Biochemist: The target is a bacterial HutD family protein, with this sequence: MISKAEIIKLPYSGQYKEKIYDISSPWNSSNWTWVKFLNEDLTEWCGEFRGSPRAVVVSEKHNDVLVLTSDYLYQLDCLSEELTDYESHDQYRDLAVTPLGDIILADYYHIEVKGSTLEDKKLLESPIEMDMIKFHGWSNNKLLITCDEFLNYDNHVELELDGVTLEINIKEIM

The starting minibinder is: MKKEEFYEIMIEKLKEYVEERKEYYLKDGRTLTSSEAFELARDFFKENAKEFKKYVKNLKEAIKLIHLMVALVFLIIENN

Structural biologist: Every structure and every effect on binding here is a computed prediction, not a measurement.

Biochemist: With that design as the template, is the mutant carrying N58S and A62N an upgrade or a downgrade?

Structural biologist: A predicted downgrade. Binder A62, in helix 3, rests against target F150. Asparagine keeps that contact and hydrogen-bonds to target Y109, but binder F45 loses F150. Loop position 58 is marginal either way. A larger polar group may fit poorly beside these rings.

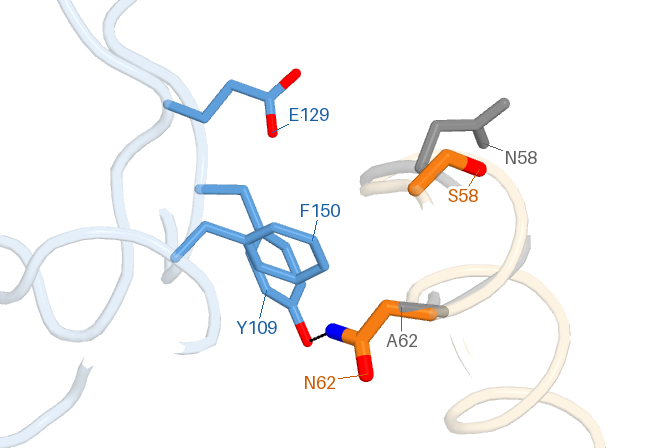
A62N and N58S near target Y109, E129 and F150, with old side chains gray, new ones orange and target residues blue. In every panel, a dashed line is a polar contact in that particular model; the text goes by what most predictions agree on, which may be fewer bonds.

Biochemist: Do F38Y and E39I weaken the interaction?

Structural biologist: Yes, in the prediction. Both lie in helix 2. Tyrosine keeps the phenylalanine's contacts with target Q91 and Y108 and adds hydrogen bonds to Q91 and Y109, while isoleucine gives up the salt bridge to target R93. The new bonds may not repay that loss and the cost of burying a hydroxyl.

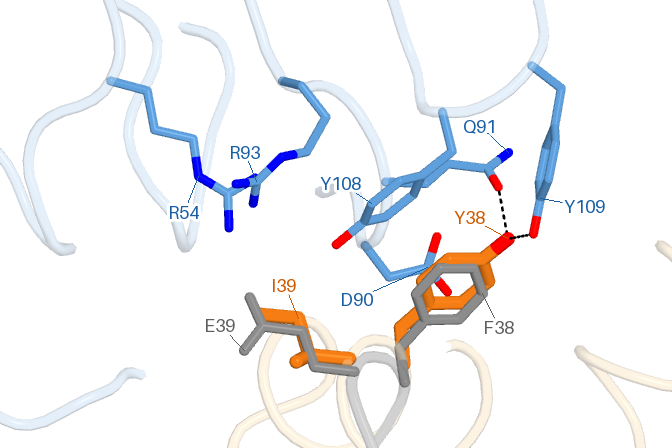
F38Y and E39I with target D90, Q91, R93, Y108 and Y109.

Biochemist: Any binding benefit from F38Y with R42M, K46Q and K53R?

Structural biologist: None; they are a large predicted liability, with no reliable placement of the binder. In the template's helix 2, R42 forms a salt bridge with target D131 and K46 with target D148. Removing both may explain it, though the replacements can't be separated.

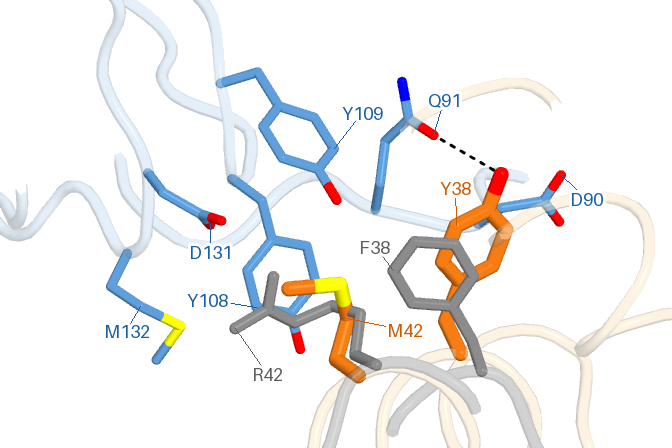
F38Y and R42M with target Q91, Y108, Y109, D131 and M132.

Biochemist: Upgrade or downgrade for A49T, K53G, A62L and I66R?

Structural biologist: A steep predicted downgrade, with no trustworthy complex. Binder A49, K53 and A62 normally meet target Y153, L151 and F150 respectively, and I66 grazes target Y109. Glycine removes a contact, while leucine and arginine could crowd the aromatic surface.

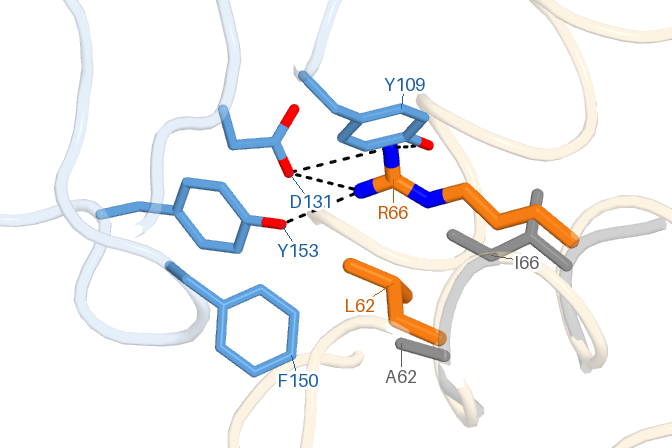
I66R and A62L with target Y109, D131, F150 and Y153.

Biochemist: Is the interaction weaker with S34I and I63V?

Structural biologist: No, it is essentially unaffected in the model, so the template stays. Isoleucine at 34, in helix 2, reaches target W27, and the shorter valine at 63 still leans on target Y109. Binder F38 loses target Y108, perhaps offsetting the gains.

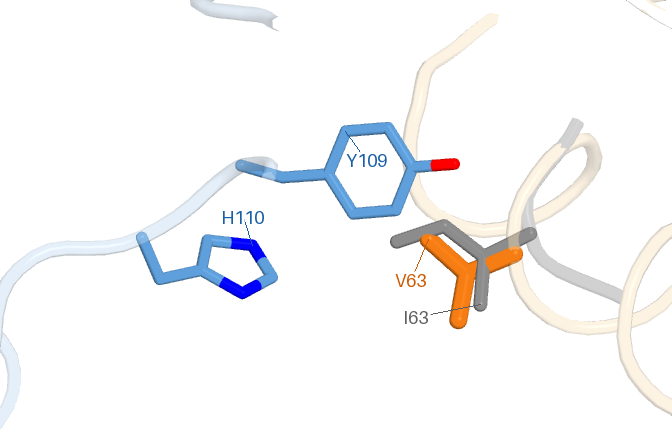
I63V with target Y109 and H110.

Biochemist: Does binding benefit from R42H and L59P?

Structural biologist: Yes, a large predicted benefit, and this mutant becomes the template. Arginine at 42 had a salt bridge to target D131 and a hydrogen bond to Y109. Histidine hydrogen-bonds to D131 and nestles against target Y108 and M132. Proline at 59 retains the leucine's contacts with target Y109 and F150 and adds E129.

Elsewhere, binder S35 switches its hydrogen bond from target R54 to the S70 backbone, and binder H67 now bonds to target D90. The compact side chains may allow closer seating, and proline can suit the start of a helix, but neither replacement can claim the credit alone.

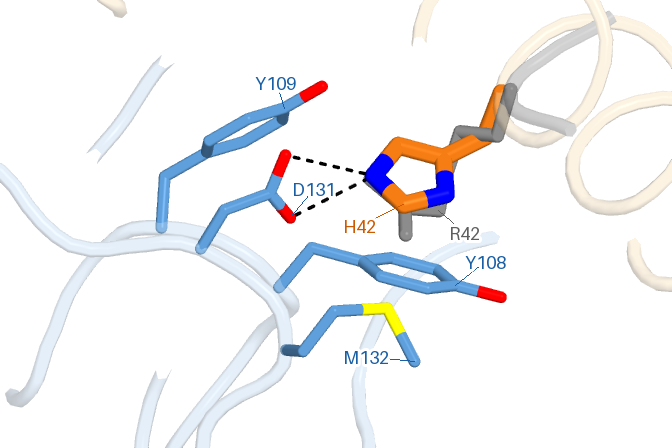
R42H with target Y108, Y109, D131 and M132.

Biochemist: Are H42L, K46S, N58R and P59Y an upgrade or a downgrade?

Structural biologist: A large predicted downgrade, with the binding mode left unresolved. Leucine cannot hydrogen-bond to target D131, serine is probably too short to reach target M132 and Y153 as lysine did, and positions 58 and 59 gain bulk beside target F150. Any could contribute.

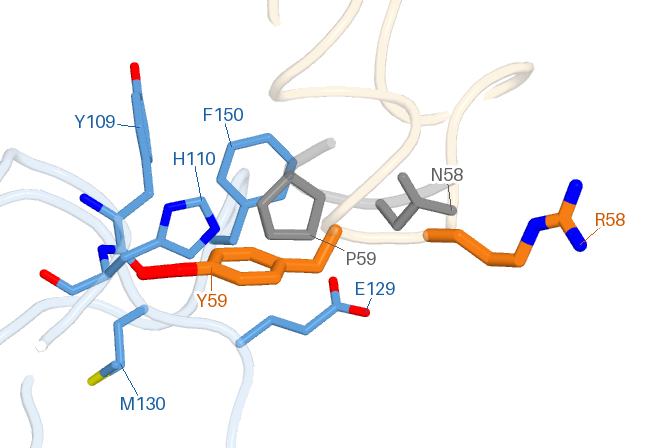
P59Y and N58R with target Y109, H110, E129, M130 and F150.

Biochemist: Do A49D and H67E loosen the interaction?

Structural biologist: Yes, they are predicted to weaken it. Aspartate at 49 keeps target Y153 but loses L151, and glutamate at 67, in helix 3, loses the hydrogen bond to target D90. Carboxylates plausibly suit neither a hydrophobic patch nor an acidic neighbor, even though binder K46 regains its salt bridge to target D148.

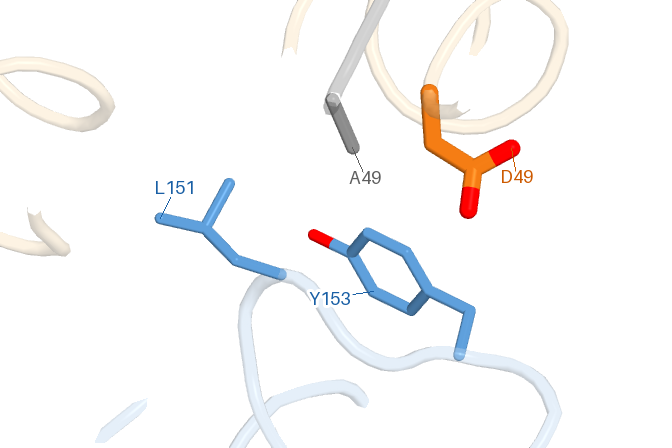
A49D with target L151 and Y153.

Biochemist: Any benefit from Y7F, A49V, N58T and V70M?

Structural biologist: Yes, a predicted benefit, and all four pass into the template. Valine at 49 offers more nonpolar surface to the same target residues, L151 and Y153. Methionine at 70, in helix 3, reaches target D90, as binder S34 now does too. Position 7, in helix 1, stays off the interface, and 58 remains peripheral. Valine is a plausible contributor, but it isn't isolated.

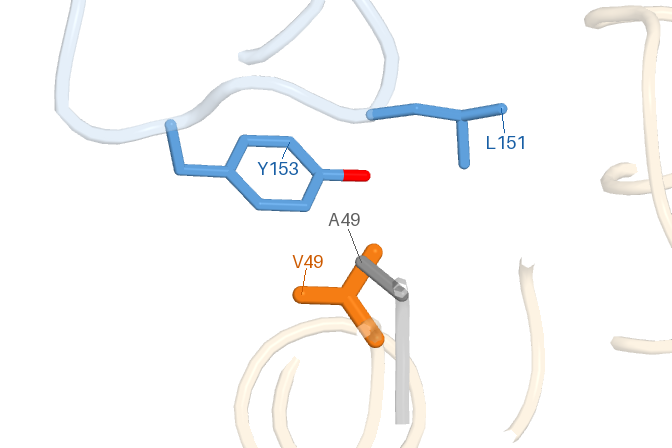
A49V with target L151 and Y153.

Biochemist: Is the mutant with R30K, S35A, F38L and V56M a step up or down?

Structural biologist: A long step down in the prediction, and the binder shifts position. Alanine at 35 cannot hydrogen-bond to the target's S70 backbone, and binder H67 loses its bond to target D90. Leucine at 38 keeps the phenylalanine's partners, while loop positions 30 and 56 were only marginal. The serine may help hold the binder in register.

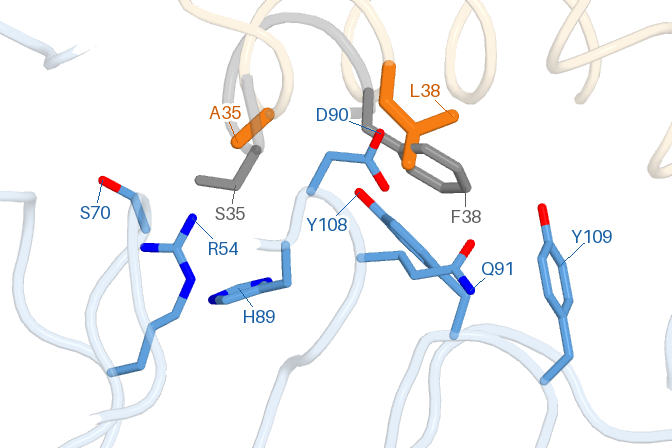
F38L and S35A with target S70, D90, Q91 and Y108.

Biochemist: Do R30K, F38M, F45Y and I63Q weaken the interaction?

Structural biologist: No, the modelled interaction is about as strong, and the template stands. Position 30 stays marginal. Methionine at 38 only skims target D90 and Y108, and tyrosine at 45 loosens its hold on target L151. However, glutamine at 63 keeps target Y109 and hydrogen-bonds to D107 and H110, while binder E39 pairs with target R54 and R93. These polar gains may offset poorer packing and the loss of binder S35's hydrogen bond.

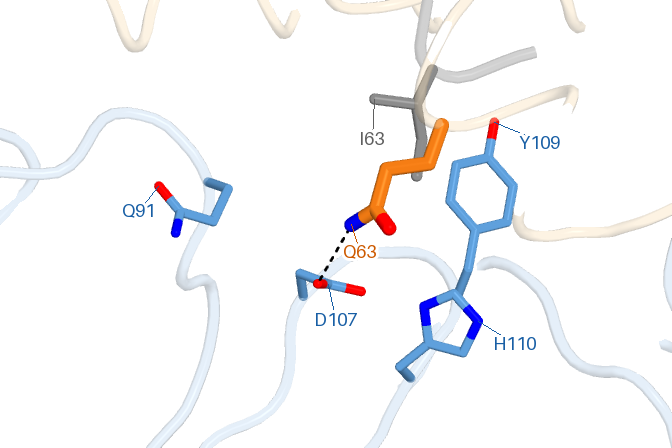
I63Q with target Q91, D107, Y109 and H110.

Biochemist: Does binding gain from S34P, K53E, P59H and A62G?

Structural biologist: No predicted benefit, no harm, so none is kept. Proline at 34 still meets target D90. Histidine at 59 keeps the proline's partners and hydrogen-bonds to the target's M130 backbone. Glutamate at 53 and glycine at 62 ease away from target L151 and F150, but binder F45 regains F150, perhaps compensating.

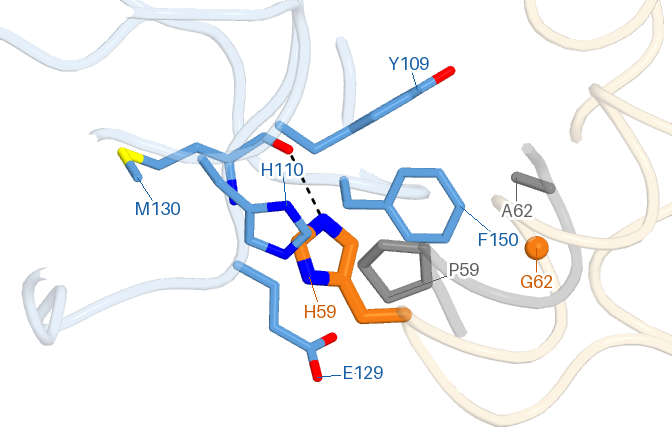
P59H and A62G with target Y109, H110, E129, M130 and F150.

Biochemist: Upgrade or downgrade with E23K and F74Y?

Structural biologist: Neither; a predicted sideways move that leaves the template in place. These positions, in helices 1 and 3, have no persistent contact with the target before or after, which probably explains their tolerance.

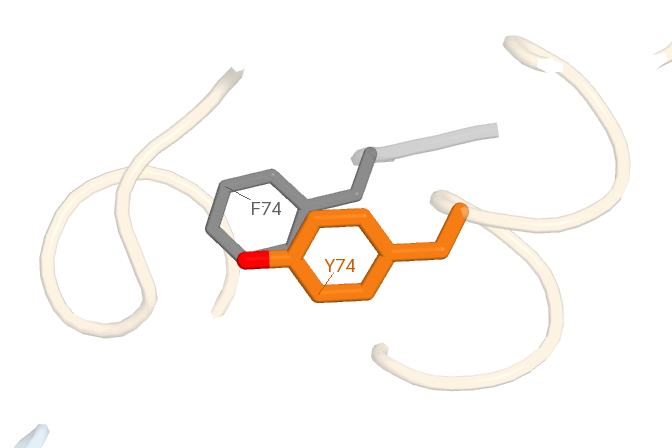
F74Y, with no target residue close enough to draw.

Biochemist: Is the interaction weakened by T33W, H42V, K57L and A62F?

Structural biologist: Yes, severely in the prediction, which finds no dependable docking arrangement. Binder loop residue T33 sits against target S29 and S70, and A62 against target F150, so large rings may not fit. Valine also removes the histidine that bonds to target D131. Position 57 had only glancing contacts.

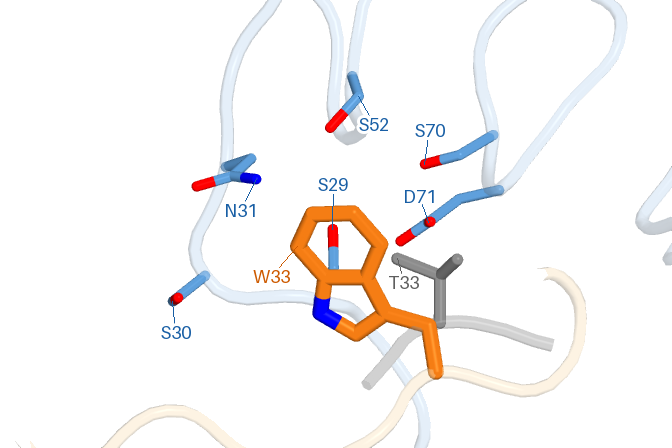
T33W with target S29, S30, N31, S52, S70 and D71.

Biochemist: Any benefit from E51D and M69F?

Structural biologist: No benefit and no harm are predicted, and the template is unchanged. Neither position, in helices 2 and 3, engages the target with the old or the new side chain.

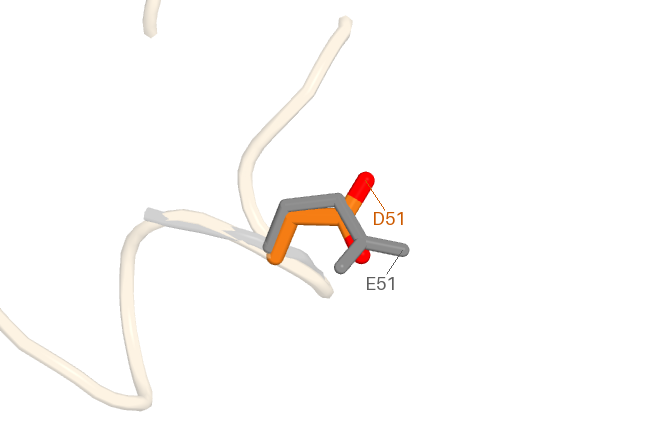
E51D, with no target residue near enough to show.

Biochemist: Do T31V, K60R, M70V and V73I make an upgrade or a downgrade?

Structural biologist: Neither in the model, so they aren't adopted. Valine at loop position 31 loses the hydrogen bond to the target's S30 backbone, and valine at 70 loses target D90. Positions 60 and 73 stay out of contact. Both lost contacts look dispensable, which suggests V70M was not the main source of the earlier gain.

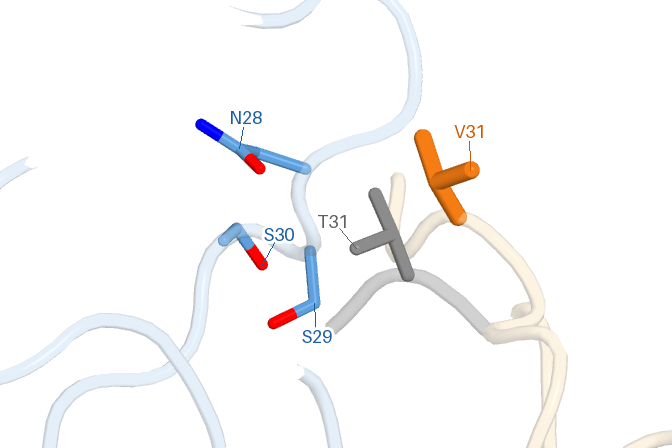
T31V with target N28, S29 and S30.

Biochemist: Do S34R, E39T, H42I and A62E weaken the interaction?

Structural biologist: Yes, the predicted weakening is large. Arginine at 34 hydrogen-bonds to the backbone of target D71 and H89, while threonine at 39 loses a faint contact. Isoleucine at 42 retains only target Y108, abandoning D131 and M132. Glutamate at 62 bonds to target Y109 but sits near D131. Lost histidine contacts and repulsion between like charges probably outweigh the new bonds.

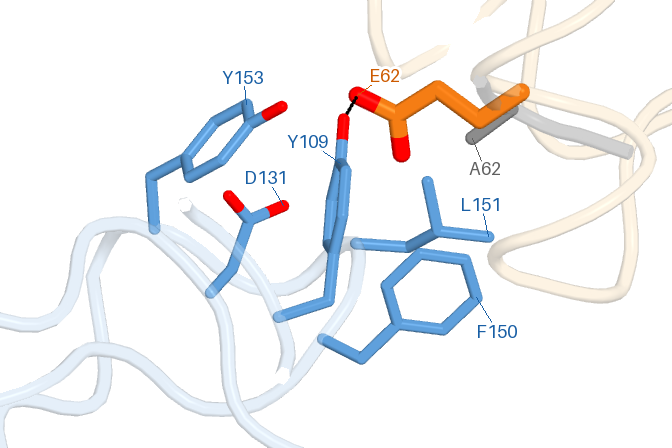
A62E with target Y109, D131, F150, L151 and Y153.

Biochemist: Any binding benefit from E39D and A62Y?

Structural biologist: None; they are a major predicted liability. Aspartate at 39 gains a salt bridge to target R54 and a hydrogen bond to Y108, and tyrosine at 62 bonds to target Y109 while still touching F150. Yet binder P59 loses Y109, and binder S34 and H67 lose target D90. The bulky ring may wedge helix 3 out of place.

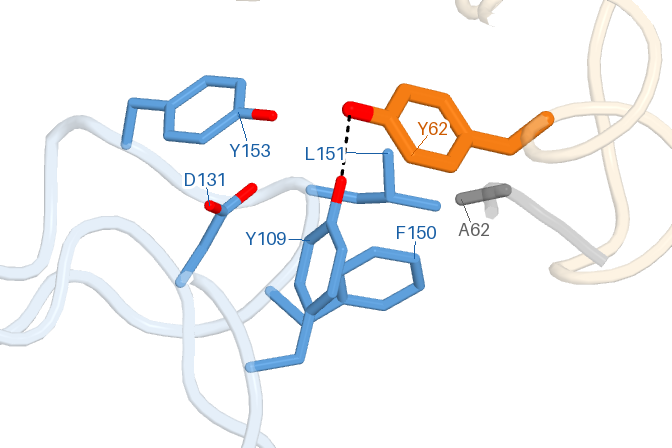
A62Y with target Y109, D131, F150, L151 and Y153.

Biochemist: Which design is best overall?

Structural biologist: The template carrying Y7F, R42H, A49V, N58T, L59P and V70M. Its interface is confidently modelled, and it is predicted to bind far better than the start. Its sequence is: MKKEEFFEIMIEKLKEYVEERKEYYLKDGRTLTSSEAFELAHDFFKENVKEFKKYVKTPKEAIKLIHLMMALVFLIIENN

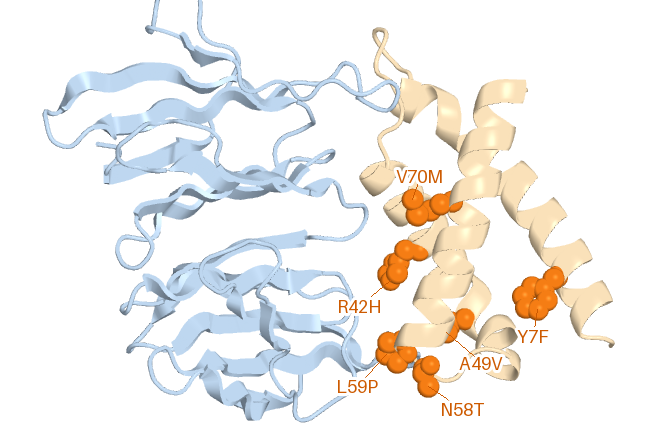
The final complex, with the target pale blue, the binder pale orange and side chains that differ from the start as orange spheres.

Biochemist: What does this target want from a binder?

Structural biologist: The predictions favor a close fit of helices 2 and 3 against the target's Y108, Y109, F150, L151 and Y153, with polar contacts to its aspartates. At binder position 42 they favor histidine, which both packs and hydrogen-bonds to target D131. They favor a small residue at 62, a modest hydrophobe such as valine at 49, and proline at 59, where histidine also seems tolerated.

Around that core, binder F38 covers target D90, Q91 and Y108, I63 meets target Y109, and F45, K46 and K53 line the target's L151 and Y153. Binder S35 and H67 supply hydrogen bonds to the target's S70 backbone and D90.

The predictions argue against aliphatic residues at 42, anything larger than alanine at 62, and acidic side chains at 49 or 67, though all of these are inferences from combined replacements. Extra hydrogen bonds often bring no predicted gain when existing contacts are lost, so they favor preserving the fit first.